An asparagine sat on a loop of our target, a bacterial protein of the nuclear transport factor 2 family. It shared the site with a helix bearing charged and aromatic side chains, a basic loop, and a partly hydrophobic stretch near the C terminus.

The target sequence was: MSQDVAVLDRELNAMIASGQAMEAFEKFYADDCIMQENRKRPREGKSACRQYQIDFFERVAEFHEGTLLGSAVEGDRSFSEWVFDVTFKNGSRMQNHEISARRWADGKVVFEQFFYEPNITPAD

We began with this 91-residue minibinder: MKTLKEMKKEVIREMKKVKKLAKEREDEALLLVAQNSKKVEAKIMSMSEEQLEEMAKLLKEYMKKAEEEDYDPMEVIKAGDEIIILLKSLQ

A model of the two together, with the target as the first chain:
């Protein structure tokens, strides 16, 4: 069964941009999905990926911005450009300009890699 | 039995090890805090015995998480958060 990656990716990005990141994750990601930050050790399986995102959001004190700048689709792959701006409970601030690269299979994201240069302002 | 002076020296030494690990594991938030060595050492020198014991525990936990060959980046970051929070709590 063929799925329209452009439609699915647009819906996924819209949910993320509207602050529904955990809901989008549950809806669009495969049970065996793999997610990776840059070249770091990837997270394997939806349970591990979910826990990472829970842990990330629990670290956030204030979410200033999550903006989609653009996206593209080629076959079963999609790419989106984002700006995220958050302050963590430890007082540090992260202002990332990043690319998300996704691979789709059977209407679900099976792999996602984020590419960015860390941009952190330390706590005072 | 360790004296307060000996505890402070040990914590400073372990903080230097943790700074190196933070660089190797790309823990940018902790690395940026730890790079200001004079400020960090001044904070350690101001710690009570209880605070030194807590910092020593947090530093050991960080090293445990960060030294694993198959380390989990989020666990390293969370362990680093505890160190940053304790340092920040010191005036």
């Amino acid at each position: 069964m063929s799925q329209d990656v452009a439609v699915l990716d647009r819906e996924l990005n819209a949910m993320i941009a509207s602050g529904q990141a955990m809901e989008a994750f549950e809806k669009f990601y495969a049970d065996d999905c793999i997610m990776q930050e840059n070249r770091k050790r990837p997270r394997e399986g939806k349970s591990a990926c979910r826990q990472y995102q829970i842990d990330f959001f629990e670290r956030v004190a204030e979410f200033h911005e999550g903006t989609l700048l653009g996206s593209a689709v080629e076959g079963d792959r999609s790419f989106s450009e984002w700006v995220f701006d958050v302050t963590f409970k430890n007082g540090s601030r992260m202002q990332n300009h990043e690319i998300s690269a996704r691979r789709w299979a059977d209407g679900k994201v099976v792999f996602e890699q984020f590419f960015y240069e860390p941009n952190i302002t330390p706590a005072d | 039995m360790k004296t307060l002076k000996e505890m402070k020296k040990e914590v400073i030494r372990e903080m230097k090890k943790v700074k190196k690990l933070a660089k190797e594991r790309e823990d940018e938030a902790l690395l940026l805090v730890a790079q200001n060595s004079k400020k960090v050492e001044a904070k350690i020198m101001s710690m009570s015995e209880e605070q030194l014991e807590e910092m020593a525990k947090l530093l050991k936990e960080y090293m445990k998480k960060a030294e694993e060959e198959d380390y989990d980046p989020m666990e390293v970051i969370k362990a680093g958060d505890e160190i940053i929070i304790l340092l920040k709590s010191l005036q």

Structures and effects on binding alike were computed with a model, not measured.

That asparagine was N90, and the binder's fifth helix met it with D81, I84 and I85. The same binder helix lay against target Y52, D55, F56 and R59, while binder E28 and L32 reached target I120. Each candidate was made from the running best, initially this starting design.

## Candidate 1

We first saw E26->F/D81->E/I85->K. Binder E26 had grazed target K40, D81 had made a salt bridge to target R59 and a hydrogen bond to N90, and I85 had rested against that asparagine.

The combination was predicted to be highly unfavorable for binding. No reliable pose emerged. Lengthening the acid or charging position 85 may have disturbed the fit around target N90, but neither was tested alone.

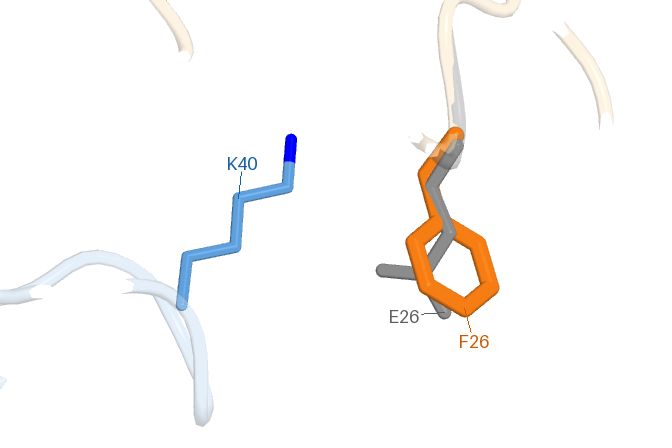
E26->F near target K40, with the old side chain gray, the new one orange and the target residue blue. In every panel, a dashed line is a polar contact in that particular model; the text goes by what most predictions agree on, which may be fewer bonds.

## Candidate 2

Next came D70->Q/K78->I/I84->A. Binder D70 had brushed target R41, K78 had formed a salt bridge with target D55, and I84 had leaned on target N90.

This mutant was expected to bind far less avidly than the running best. It could not be placed with confidence, perhaps because it gave up a charge pair and some packing at once.

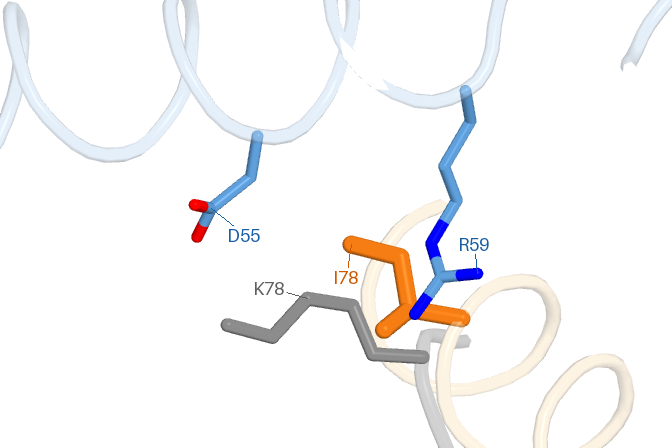
K78->I beside target D55 and R59.

## Candidate 3

I84->S changed just one of the binder's fifth-helix isoleucines lying against target N90.

With it, the design likely ranked far below the running best as a binder. Its pose was uncertain. Serine is small, polar and a modest helix former, so the isoleucine's bulk plausibly supported the contact, the helix or both.

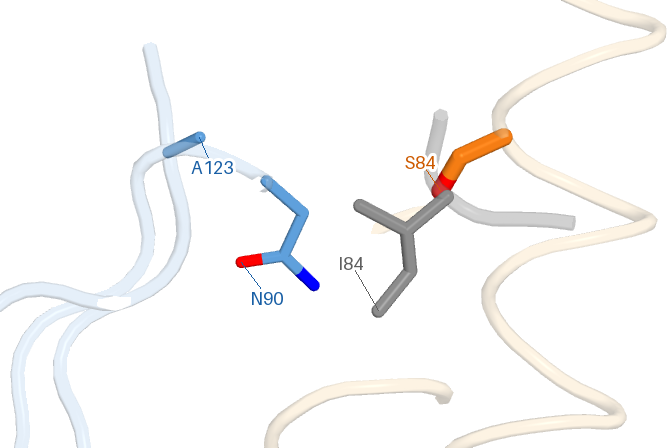
I84->S with target N90 and A123.

## Candidate 4

E75->K reversed a charge on the binder's fifth helix, where the glutamate had sat near another acid, target D55.

Against the running best, predicted binding was much weaker. You might have expected a new charge pair, but K75 found no lasting partner, although binder K78 gained a salt bridge to target E58. These contacts did not explain the loss.

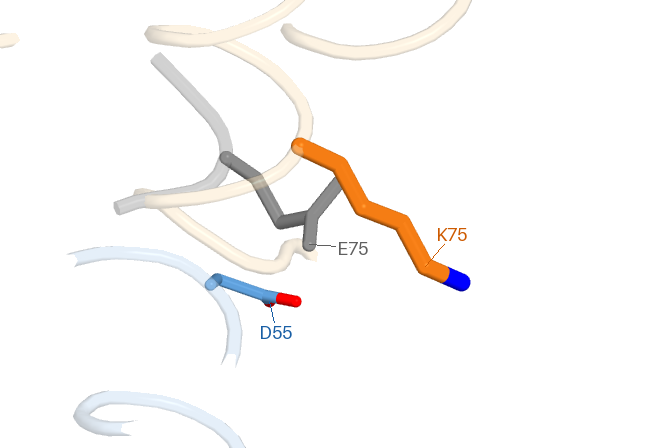
E75->K near target D55.

## Candidate 5

In E28->R/L32->V/K88->R, binder E28 and L32 had both touched target I120, with L32 also covering P122. Binder K88 had only skimmed the target's N90 loop and tail.

The set was computed to be unfavorable for binding. The binder shifted, and R28 hydrogen-bonded to target N96 and the backbone of E117 and P118. Binder R88 reached the backbone of target N90, while V32 kept I120 but lost P122. Added contacts, then, did not guarantee a better prediction.

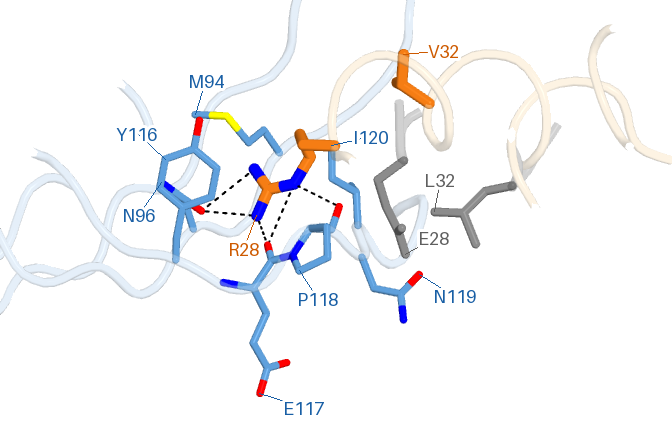
E28->R/L32->V with target N96, Y116, E117, P118 and I120, the old binder laid onto the new pose.

## Candidate 6

I85->V removed a single methyl group from a binder side chain resting on target N90.

The mutant was predicted to hold the target far less avidly than the running best. No trustworthy pose was found, which suggested that the starting interface had little packing to spare here.

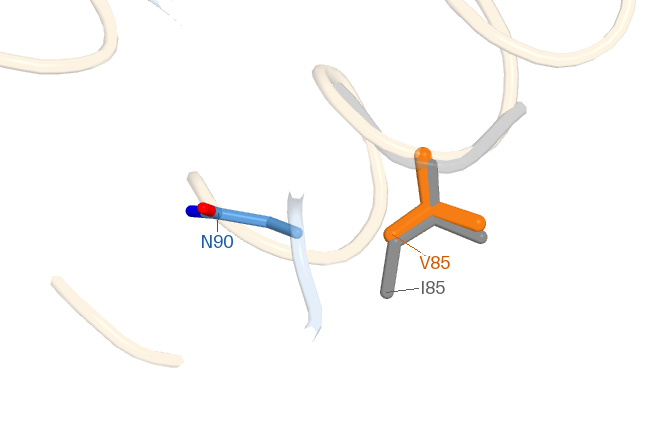
I85->V beside target N90.

## Candidate 7

E28->V/L32->F/M74->R involved two patches. Binder E28 and L32 had met target I120, and M74 had nestled against Y52, D55 and F56 on the target helix.

In the model, this binder ranked far below the running best. Its placement was unresolved. A charged arginine may have suited the aromatic patch poorly, though the other substitutions could also have been responsible.

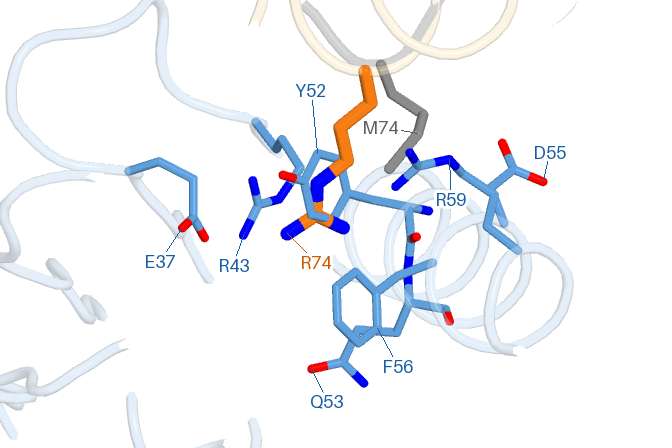
M74->R, laid onto the earlier pose, with target Y52, D55 and F56.

## Candidate 8

Then we had E26->Q/K78->Y/I84->M. Binder E26 had lightly touched target K40, K78 had paired with target D55, and I84 had contacted target N90.

Compared with the running best, modelled binding was much weaker. There was no dependable pose to inspect. Tyrosine could not supply lysine's charge, and methionine changed the shape at position 84, so either might have mattered.

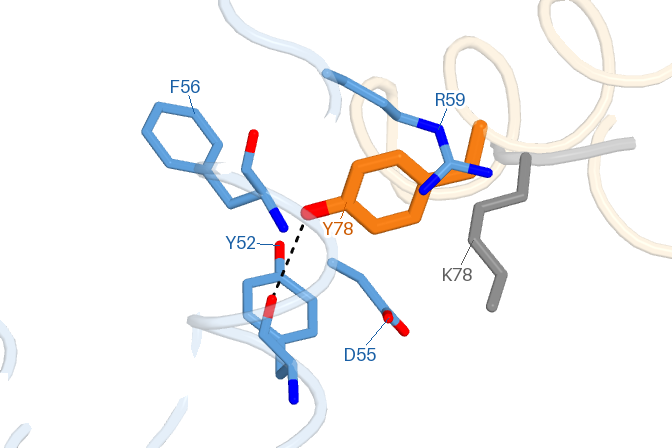
K78->Y with target Y52, D55, F56 and R59.

## Candidate 9

L32->V/Y71->D/I84->N altered the binder's leucine on target I120 and P122, a loop tyrosine grazing target R41, and an isoleucine on target N90.

Together they were predicted to be strongly unfavorable for binding. The complex had no convincing arrangement. All three substitutions removed nonpolar surface, a possible shared cause.

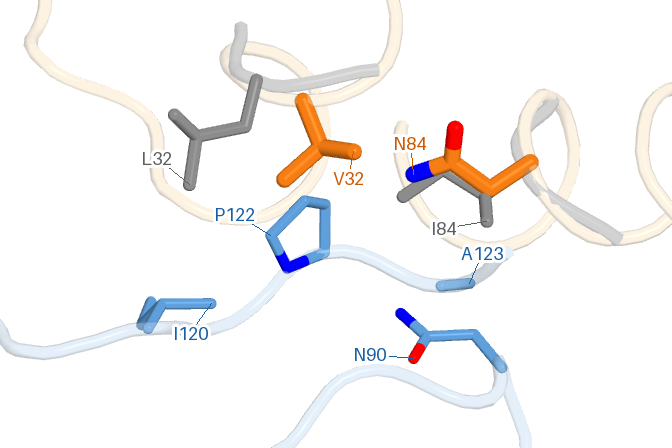
L32->V/I84->N, laid onto the earlier pose, with target N90, I120 and P122.

## Candidate 10

D70->E/M74->V/I84->G followed. Binder D70 had been at the fringe of target R41, M74 against the target helix's aromatic pair, and I84 against target N90.

This mutant was expected to bind much less avidly than the running best. It yielded no credible pose. Valine and glycine both shortened side chains and favor helices less, so the binder's fifth helix may have lost reach and stability.

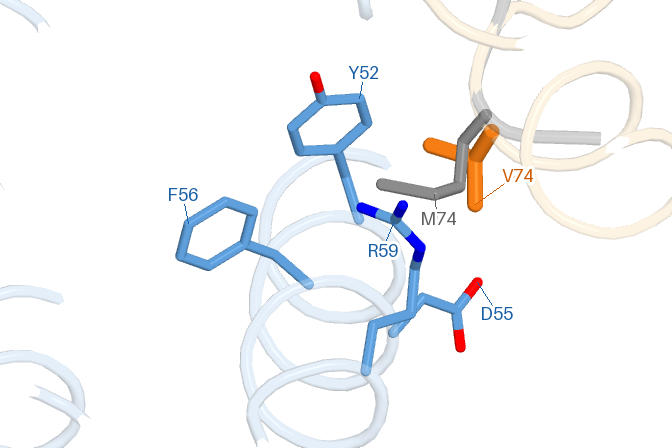
M74->V, laid onto the earlier pose, with target Y52, D55, F56 and R59.

## Candidate 11

E26->Q/E75->V/K78->R changed the binder glutamate skimming target K40 and two neighbors of target D55: the like-charged E75 and the salt-bridging K78.

With these, the design likely fell far below the running best as a binder. The model could not settle its position. Keeping a positive charge at 78 was apparently insufficient in this company.

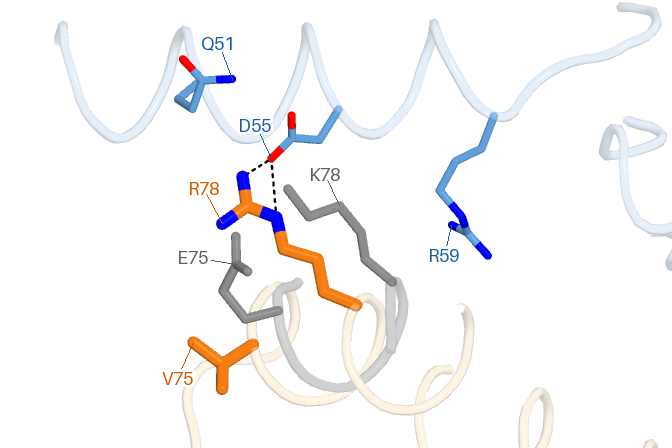
E75->V/K78->R with target Q51, D55 and R59.

## Candidate 12

I12->L took us to the binder's first helix, where the isoleucine had made no consistent contact with the target.

Against the running best, predicted binding was stronger. L12 made no such contact either, although binder E26 now lay against target K40. The effect was presumably indirect, perhaps through the packing of the binder's own helices. This became the running best, and L12 was carried forward.

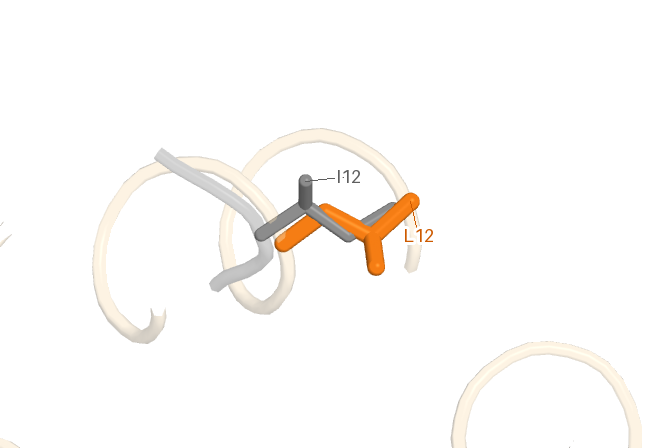
I12->L, with no target residue close enough to be drawn.

## Candidate 13

Now consider A29->D/L31->F/E75->K. Binder A29 had only brushed target N90, S92 and I120, L31 had lacked a regular partner, and E75 still sat near target D55.

The trio was computed to be favorable for binding, and all three were kept. Binder D29 formed a salt bridge with target R59 and hydrogen bonds with N90 and S92. Binder K75 paired with target D55 and K78 with E58, while F31 made no stable contact. Better charge matching may have helped, but E75->K alone had fared badly earlier, so any benefit from it seemed to depend on its surroundings.

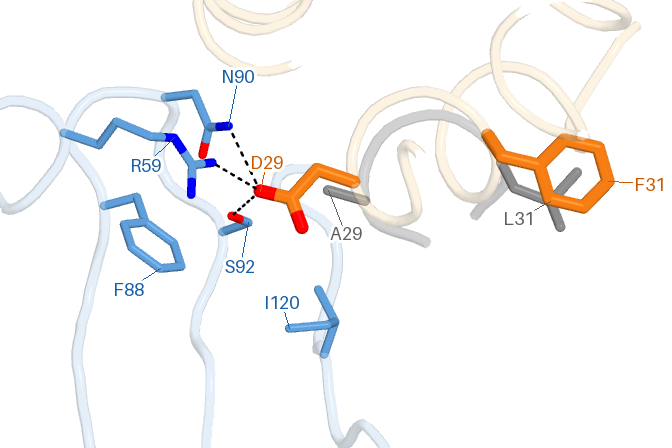
A29->D/L31->F with target R59, F88, N90, S92 and I120.

## Candidate 14

E28->G removed the side chain from a binder loop residue that by now rested on target P118.

The mutant was expected to bind far less avidly than the running best. G28 had no persistent target contact. Lost packing or a looser loop may have been costly in this particular pose.

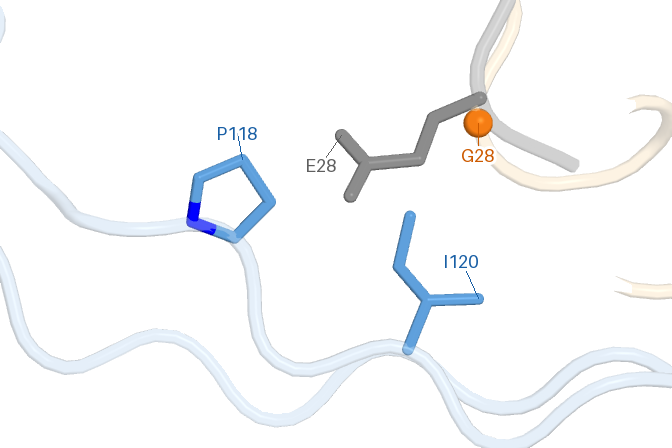
E28->G near target P118 and I120.

## Candidate 15

In L30->E/F31->L/I77->F, the binder's two second-helix residues had not regularly touched the target, while I77 had lain against target R59.

With these substitutions, the design likely ranked far below the running best as a binder. F77 still met target R59, but E30 and L31 found no partners. Binder D27 gained a salt bridge to target K40 as E26 left it, and D29 lost its hydrogen bond to target N90. That loop rearrangement might have contributed, though no single substitution could be blamed.

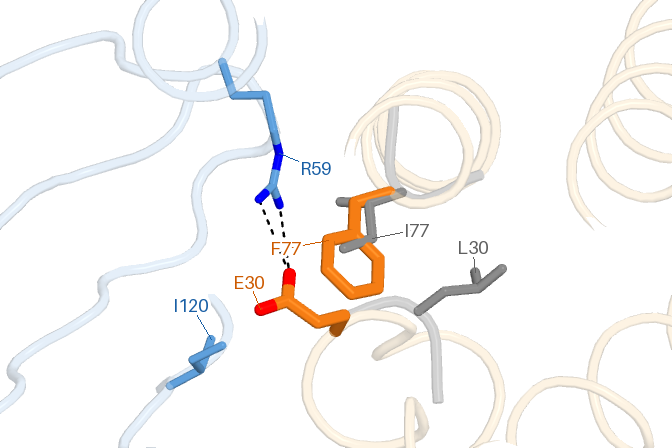
L30->E/I77->F with target R59 and I120.

## Candidate 16

E28->G/L30->E/K88->N came next. Binder E28 had rested on target P118, L30 had lacked a lasting contact, and K88 had grazed the target's N90 loop and tail.

Relative to the running best, modelled binding was stronger, and all three were carried forward. The pose shifted. Binder E30 formed a salt bridge with target K40 and took over P118, D27 paired with target R41, and N88 hydrogen-bonded to the backbone of target N90. Binder D29 lost its bonds to target R59 and N90, while F31 now lay against R59, F88, S92 and I120.

Notice that E28->G and L30->E had each appeared in a much poorer candidate. Perhaps glycine let the loop bring the acid into place, but N88's share could not be separated.

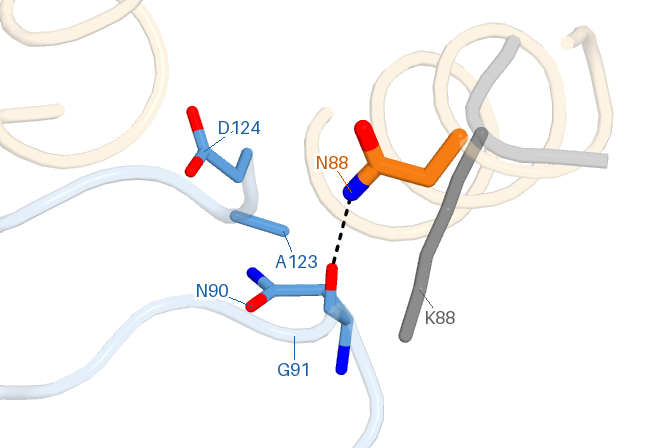
K88->N with target N90, G91, A123 and D124.

## Candidate 17

Q35->M replaced a binder loop glutamine that had made only glancing contact with target S92 and P122.

It was predicted to be unfavorable for binding. M35 found no steady partner. Binder E30 gained a salt bridge to target R59, but E26 lost target R39 and D27 lost target R41, suggesting that a looser hold on the basic loop outweighed the gains.

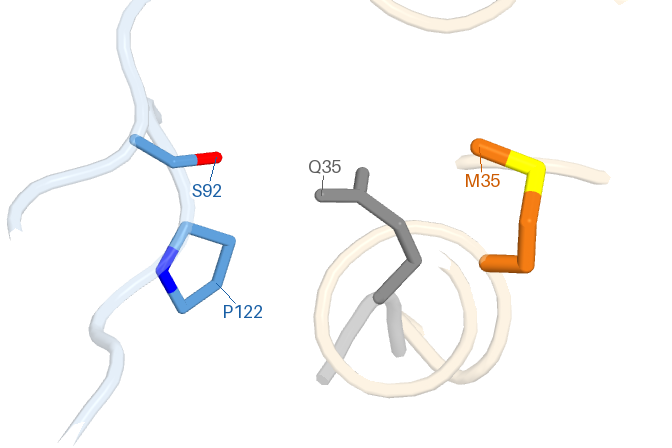
Q35->M near target S92 and P122.

## Candidate 18

With E26->D/Q35->M/N88->I, the contacts in question were binder E26 on target R39, Q35 skimming target S92 and P122, and N88 bonded to the backbone of target N90.

This mutant was expected to bind less avidly than the running best. Binder I88 touched target A123, but its side chain could not hydrogen-bond, and D26 merely grazed target K40. Binder D29 replaced E30 as that lysine's partner, and D27 lost target R41. Both candidates carrying M35 lost that pairing, a plausible common cause.

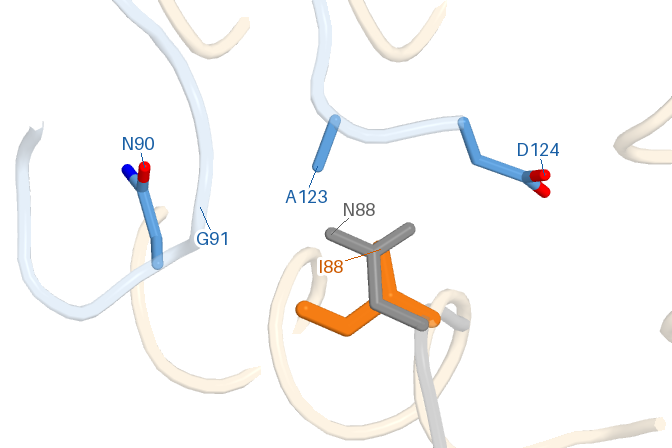
N88->I with target N90, G91, A123 and D124.

## Candidate 19

I85->V again shortened the binder isoleucine lying against target N90.

With it, the design likely ranked alongside the running best as a binder, and I85 was retained. V85 preserved the contact. The same substitution had been very damaging in the starting design, so contacts gained since then may have made the interface more forgiving.

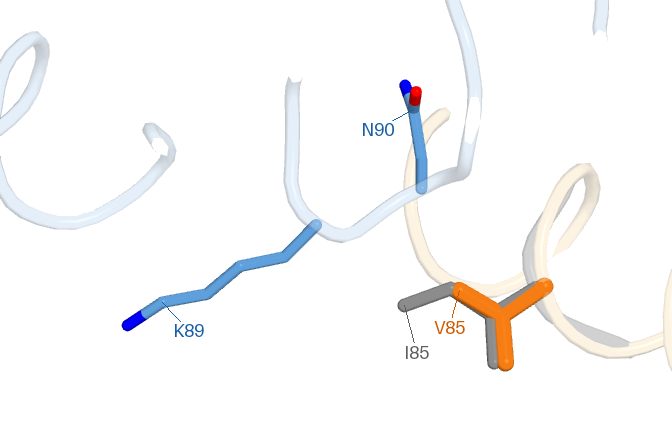
I85->V with target K89 and N90.

## What the predictions favored

The best design overall was candidate 16, with a confidently modelled interface and predicted binding far better than at the start. It carried I12->L/E28->G/A29->D/L30->E/L31->F/E75->K/K88->N.

Its sequence was: MKTLKEMKKEVLREMKKVKKLAKEREDGDEFLVAQNSKKVEAKIMSMSEEQLEEMAKLLKEYMKKAEEEDYDPMKVIKAGDEIIILLNSLQ

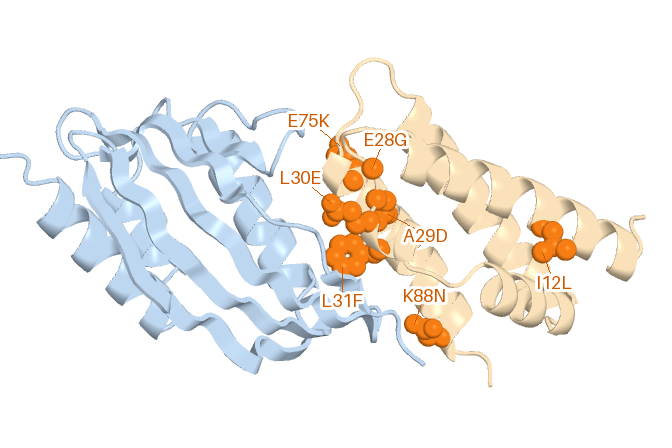
The final complex, with the target pale blue, the binder pale orange and side chains that differ from the start as orange spheres.

The predictions favored a binder helix with methionine at 74 against target Y52, isoleucine at 77 against R59, lysine at 78 pairing with D55 and E58, and aspartate at 81 linking R59 and N90. Around target N90, they favored isoleucine at binder position 84, a branched hydrophobic residue at 85 and a hydrogen-bonding side chain at 88. Of these positions, only 84 and 85 were tested singly.

Elsewhere, the preferred binder offered acids at 26, 27, 30 and 70 to the target's basic R39, K40 and R41, a phenylalanine at 31 to target F88 and I120, and a lysine at 39 to target D124.

The predictions argued against a small or polar residue at binder position 84, methionine at 35, and losing the hold on target R41. Glycine at 28, lysine at 75 and valine at 85 were acceptable only in some settings, so each needed judging together with the rest of the binder.